Client: Which surface of the target are we covering with this nanobody?

Consultant: A helical stretch and the neighbouring strands of ArsD, the arsenical resistance operon transcriptional repressor from Arthrobacter. Every structure and effect I describe is computed, not measured.

Client: Here is the target: MPAIRIYEDHADTGAGGPDTDQTLMDLADNVRHLQSLGADIVRYDLASEPAAFTQGEIVRMFMQHIGSKGLPLTTVDGITVGTGTYPNRQQLLTFAGLDKATQE

And the starting nanobody: QVQLQESGGGLVQAGGSLRLSCAASGTISNLNFMGWYRQAPGKEREFVATITRGGVTNYADSVKGRFTISRDNAKNTVYLQMNSLKPEDTAVYYCAVFLLLRSVYEYWGQGTQVTVSS

Numbering runs sequentially along each chain, not by an antibody scheme. Is L99Q bad news for binding?

Consultant: No, good news: predicted binding rises. The starting design has no reliable placement on the target, while this one does. Gln99, in the binder's CDR3 loop, makes no consistent target contact, so contacts don't explain the gain. This becomes the reference, the best design so far, on which new mutations are made and judged.

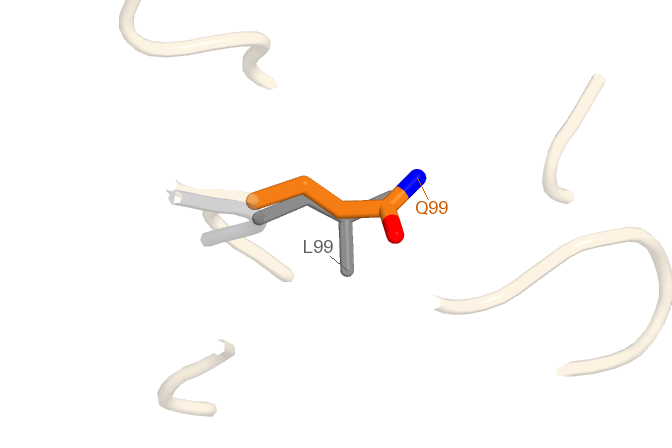
L99Q, with the old side chain gray and the new one orange; target residues, blue in close-ups, are too distant to appear here. Throughout, dashed lines are the polar contacts of just the one model drawn; some don't hold up in repeat predictions, and the text doesn't count them.

Client: Does the R53W design gain or lose affinity?

Consultant: Neither; predicted affinity is about the same. At this CDR2 position, neither arginine nor tryptophan steadily touches the target. The reference keeps Arg53.

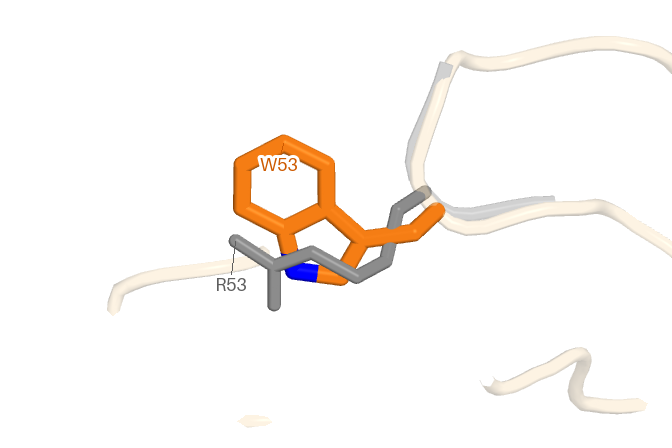
R53W, with no target residue near enough to draw.

Client: What should L31F do to complex formation?

Consultant: It is predicted to favour it. In CDR1, Leu31 rests against the target's strand residues Thr80 and Val81, and Phe31 extends that contact to Gly82 and Thr83. The broad ring probably covers the strand more fully. Phe31 is carried forward.

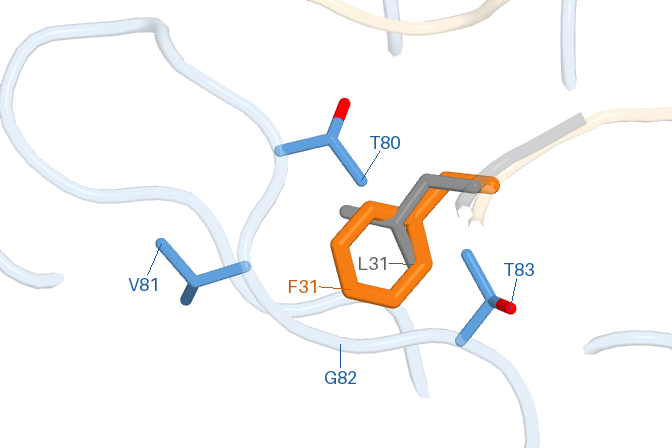
L31F beside target Thr80, Val81, Gly82 and Thr83.

Client: Does F31S make this a better binder?

Consultant: No, a far worse one in the prediction. Ser31 touches target Thr80 and hydrogen-bonds to its backbone but leaves the rest of the strand. Binder Leu100 also shifts from target Phe62 to Ile58, and binder Leu101 loses its backbone hydrogen bond with Thr80. A small polar group seems a poor substitute for the ring.

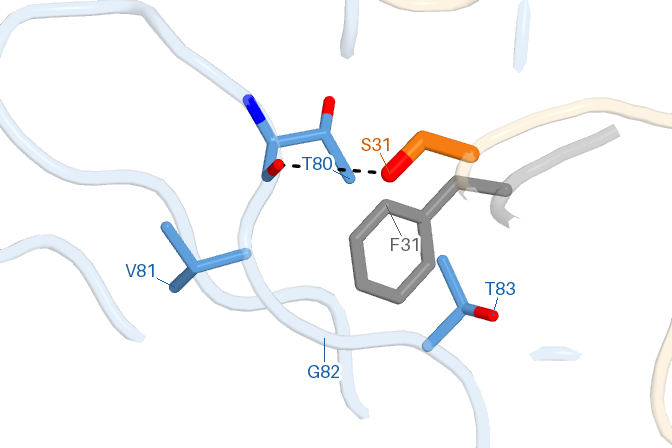
F31S beside target Thr80 through Thr83.

Client: How would you classify N30R+F33W: enhancing, neutral or detrimental?

Consultant: Enhancing for predicted affinity. In CDR1, Phe33 meets His65 and Ile66 on the target helix, and the larger Trp33 also reaches Met61 and Phe62. Binder Phe98 gains contact with Met61 too. Position 30 has no steady contact before or after, which points toward tryptophan, though this pair alone cannot assign credit. Both mutations join the reference.

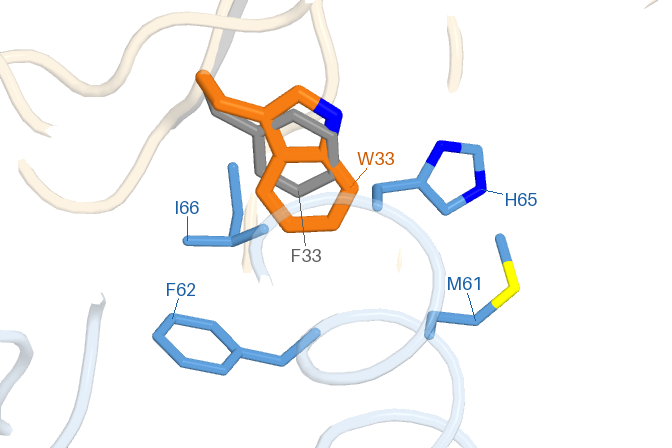
F33W beside target Met61, Phe62, His65 and Ile66.

Client: Frankly, does F98L hurt?

Consultant: Yes, predicted binding suffers badly. Phe98 in CDR3 lies against target Met61 and His65, and with leucine the nanobody has no dependable placement. A flat aromatic face may suit methionine and histidine better than a branched chain does.

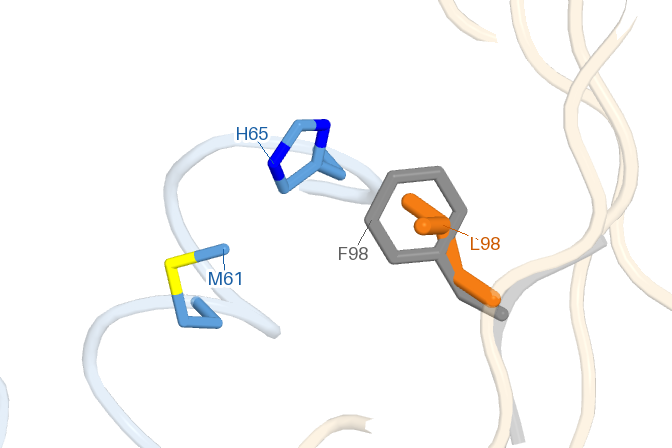
F98L beside target Met61 and His65.

Client: Tell me whether V104A gains or loses affinity.

Consultant: It loses a great deal of predicted affinity. Val104 in CDR3 touches target Glu57, Ile58 and Met61, whereas alanine misses Ile58. Binder Thr50 picks up target His65, but binder Val56 leaves Gly70, Leu100 leaves Phe62, and Leu101 loses its backbone bond with Thr80. Valine's bulk may help seat the wider interface.

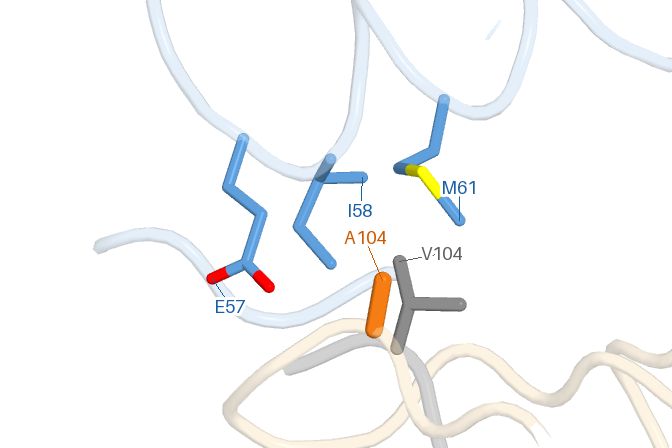
V104A beside target Glu57, Ile58 and Met61.

Client: Predict the effect of L100K on complex formation.

Consultant: It is predicted to be strongly disfavoured. Leu100 in CDR3 sits between the target's helical Phe62 and strand Thr80, and with lysine no convincing complex emerges. Burying a charge there is probably costly.

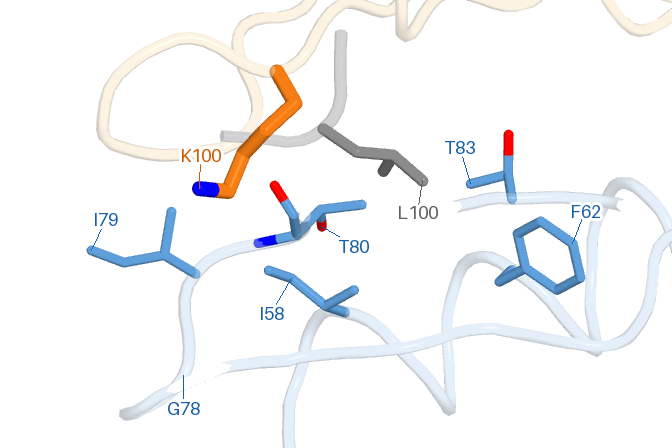
L100K laid onto the earlier design's pose, near target Ile58, Phe62 and Thr80.

Client: Is the binder any better with V56S?

Consultant: No, it is expected to bind far worse. Val56 in CDR2 leans on target Lys69 and Gly70, while the serine design finds no reliable position. Losing valine's nonpolar surface is a plausible cause.

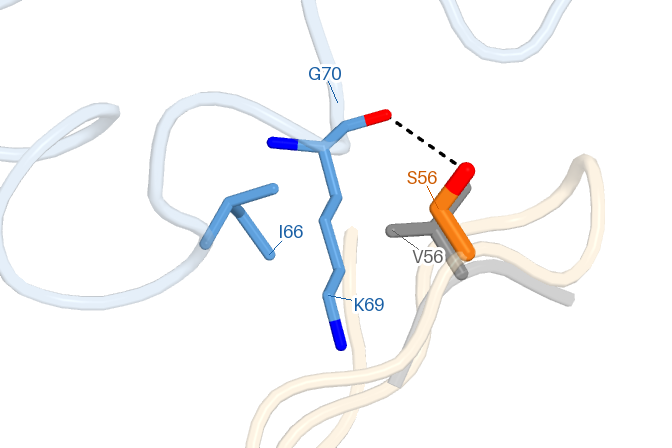
V56S beside target Ile66, Lys69 and Gly70.

Client: Is W33F+L100V enhancing, neutral or detrimental?

Consultant: Strongly detrimental to modelled affinity. Binder Phe33 keeps target Phe62 and Ile66 but trades Met61 and His65 for Gly70 and Thr83. Binder Val100 adds Ile58 and Thr83 to leucine's contacts. Meanwhile, CDR2 residues Val56 and Thr57 lose their hold around target Lys69. The smaller side chains may let the nanobody shift, but this design cannot separate their effects.

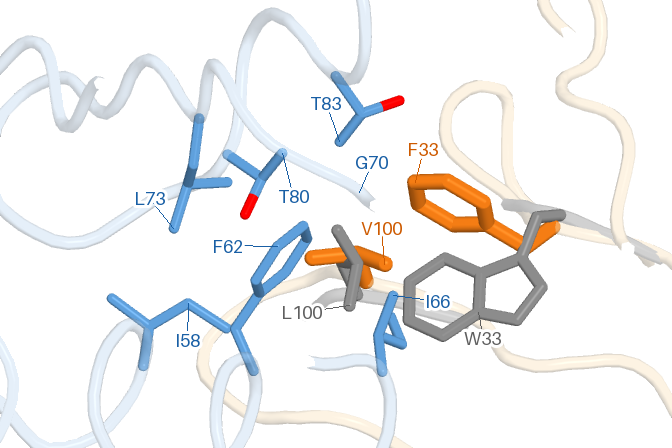
W33F+L100V, with the old binder laid onto the new pose, near target Ile58, Phe62, Ile66 and Thr80.

Client: Is T57D bad news?

Consultant: No, it's neutral news for predicted binding. Binder Asp57 keeps threonine's backbone hydrogen bond to target Lys69 and adds a salt bridge with it. The cost of taking water away from those charges may cancel their attraction. The reference keeps Thr57.

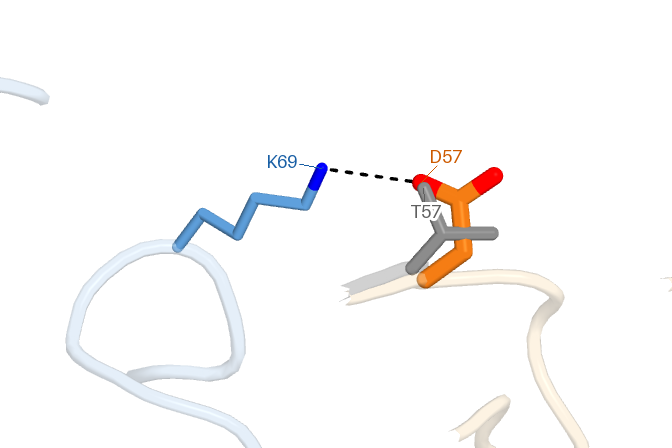
T57D beside target Lys69.

Client: Does affinity go up or down with V56Y+T57E?

Consultant: Predicted affinity falls steeply. The reference uses these CDR2 residues to hold target Lys69 and Gly70, and the new design cannot be placed with confidence. Since aspartate is tolerated at binder position 57, tyrosine's bulk is a suspect, but neither mutation is isolated.

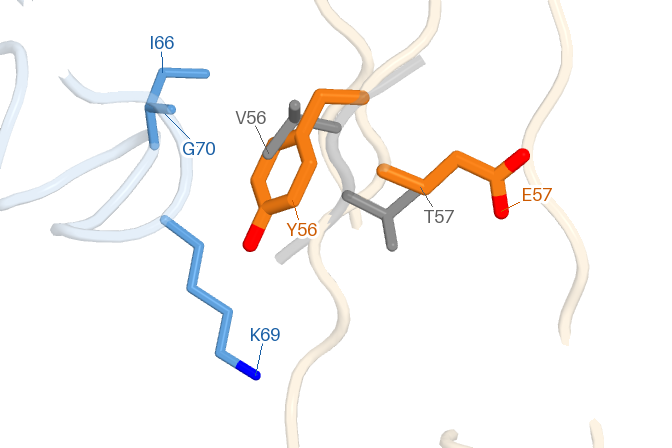
V56Y+T57E beside target Ile66, Lys69 and Gly70.

Client: What is the forecast for complex formation with V56R+F98E?

Consultant: It is predicted to be heavily disfavoured, with no trustworthy bound arrangement. Arginine brings positive charge to where valine meets target Lys69, and glutamate replaces the ring against target Met61 and His65. Either could be responsible.

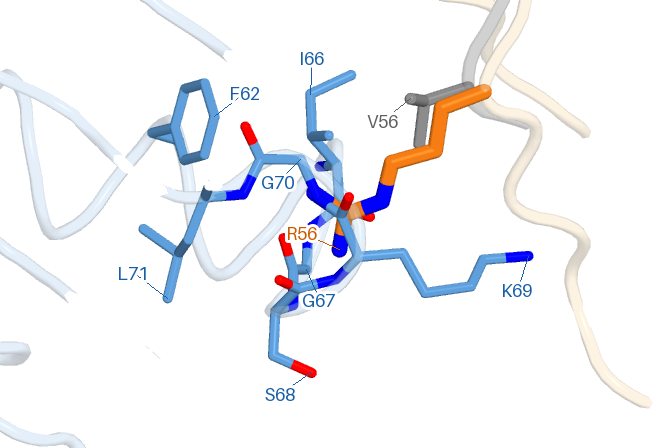
V56R laid onto the earlier design's pose, near target Ile66, Lys69 and Gly70.

Client: Does F31Y improve the binder?

Consultant: No, predicted binding is hardly different. Tyr31 covers the same target stretch, Thr80 through Thr83, and adds a hydrogen bond to the Val81 backbone, while binder Thr50 gains contact with target His65. The ring seems to be what matters. Phe31 stays.

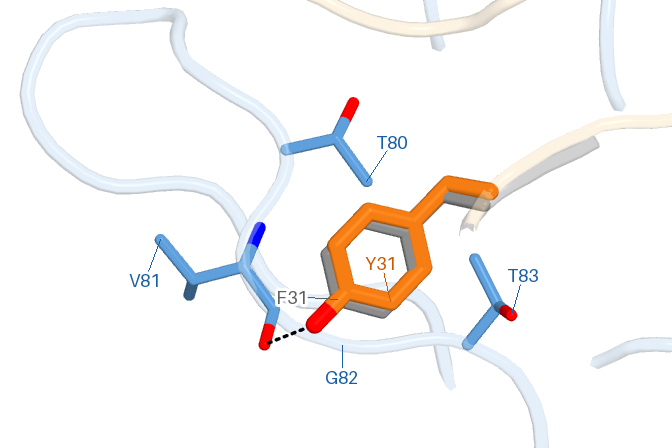
F31Y beside target Thr80 through Thr83.

Client: How do you classify the effect of L100I on affinity?

Consultant: Enhancing, by the prediction. Binder Ile100 retains leucine's contacts with target Phe62 and Thr80 and also reaches Ile58. The side chains are the same size, so branching nearer the backbone probably fits this hydrophobic spot better. This is the new reference.

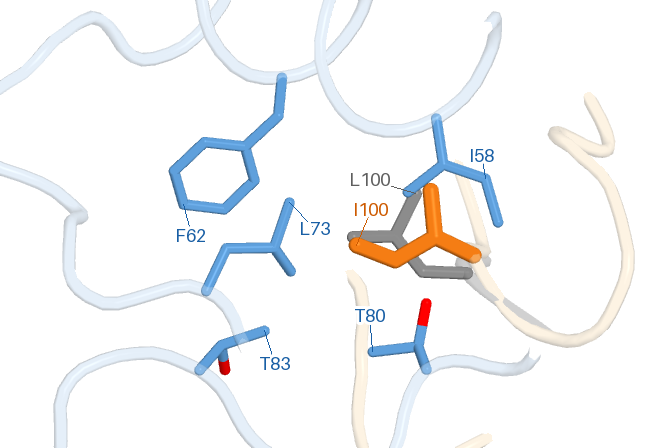
L100I among target Ile58, Phe62, Leu73, Thr80 and Thr83.

Client: Does W33F on its own harm binding?

Consultant: Yes, predicted binding drops sharply. Binder Trp33 spans target Met61, Phe62, His65 and Ile66, while Phe33 keeps only Ile66. With Arg30 unchanged, this isolates the value of tryptophan, whose larger ring system apparently bridges adjacent helical turns.

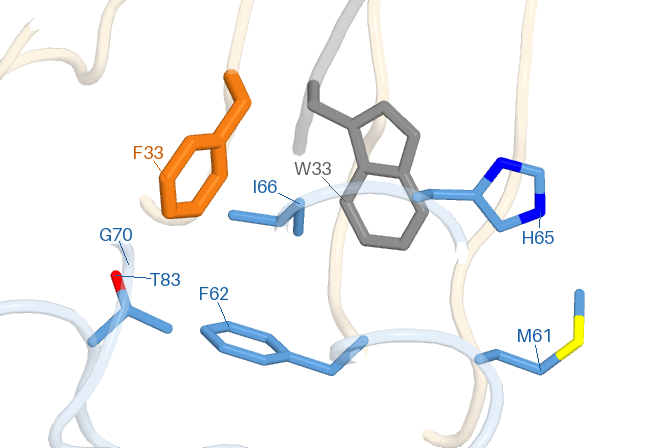
W33F beside target Met61, Phe62, His65 and Ile66.

Client: And does W33S gain or lose affinity?

Consultant: It is expected to lose heavily. The nanobody has no settled position, consistent with serine being too small and polar to replace tryptophan against the target helix.

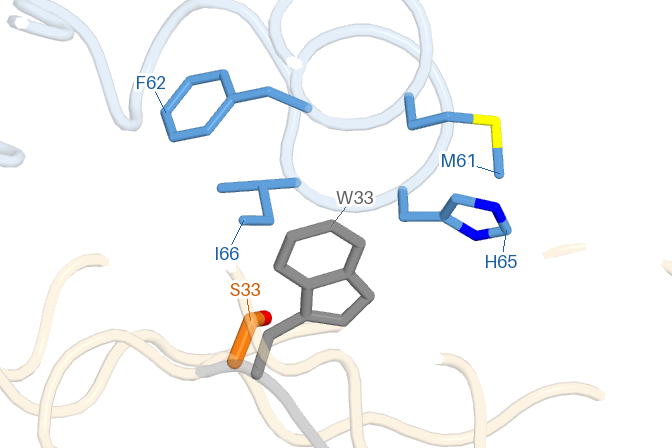
W33S beside target Met61, Phe62, His65 and Ile66.

Client: What do you predict for complex formation with I100S?

Consultant: It is predicted to be much less favourable. Binder Ser100 touches and hydrogen-bonds to target Thr80 but gives up Ile58 and Phe62, and binder Val104 loses target Glu57. The new bond apparently cannot repay the lost hydrophobic packing.

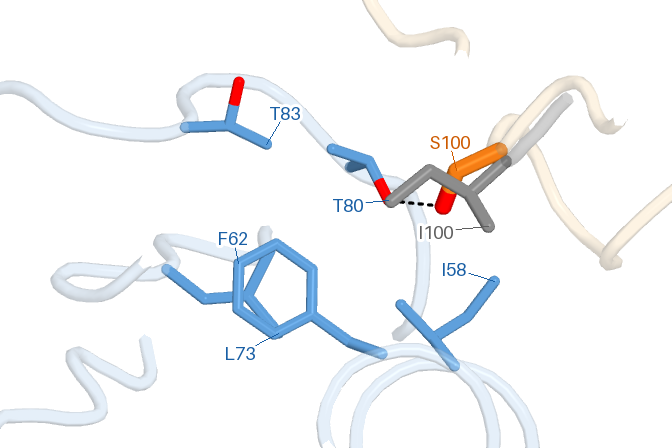
I100S among target Ile58, Phe62, Leu73, Thr80 and Thr83.

Client: Which design is best overall?

Consultant: The one carrying N30R+L31F+F33W+L99Q+L100I. Its predicted binding is far better than at the start, and its interface is modelled with confidence.

Its sequence is: QVQLQESGGGLVQAGGSLRLSCAASGTISRFNWMGWYRQAPGKEREFVATITRGGVTNYADSVKGRFTISRDNAKNTVYLQMNSLKPEDTAVYYCAVFQILRSVYEYWGQGTQVTVSS

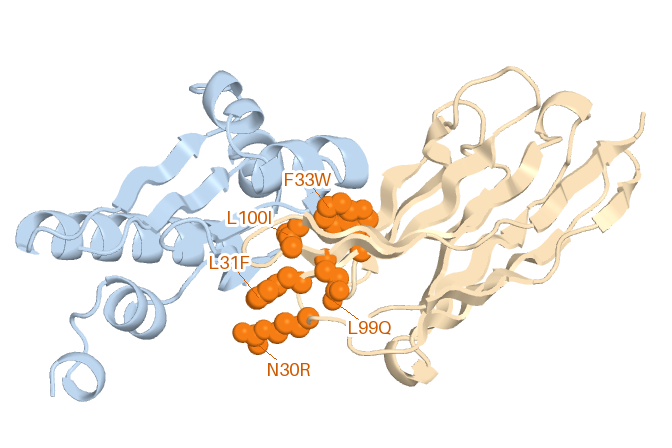
The final complex, with the target pale blue, the binder pale orange and side chains that differ from the start as orange spheres.

Client: So what does this target want from a binder?

Consultant: The predictions favour well-fitted nonpolar side chains across both helix and strand. Against the target helix, that means tryptophan at binder position 33, phenylalanine at 98 and valine at 104. Isoleucine at 100 links target Ile58 and Phe62 to Thr80. Phenylalanine or tyrosine at 31 covers the strand, and valine at 56 meets target Lys69 and Gly70.

Modelled hydrogen bonds surround this packing: binder Leu101 pairs backbones with target Thr80, binder Tyr37, Thr50 and Asn58 engage target His65, binder Thr57 holds target Lys69, and binder Ser103 meets target Glu57. Gln99 is also favoured, though it has no steady contact.

The predictions argue against shrinking the packing residues, swapping them for serine, or putting lysine at 100. Added polar contacts bring no clear gain at binder positions 31 and 57, so they are not worth trading packing for.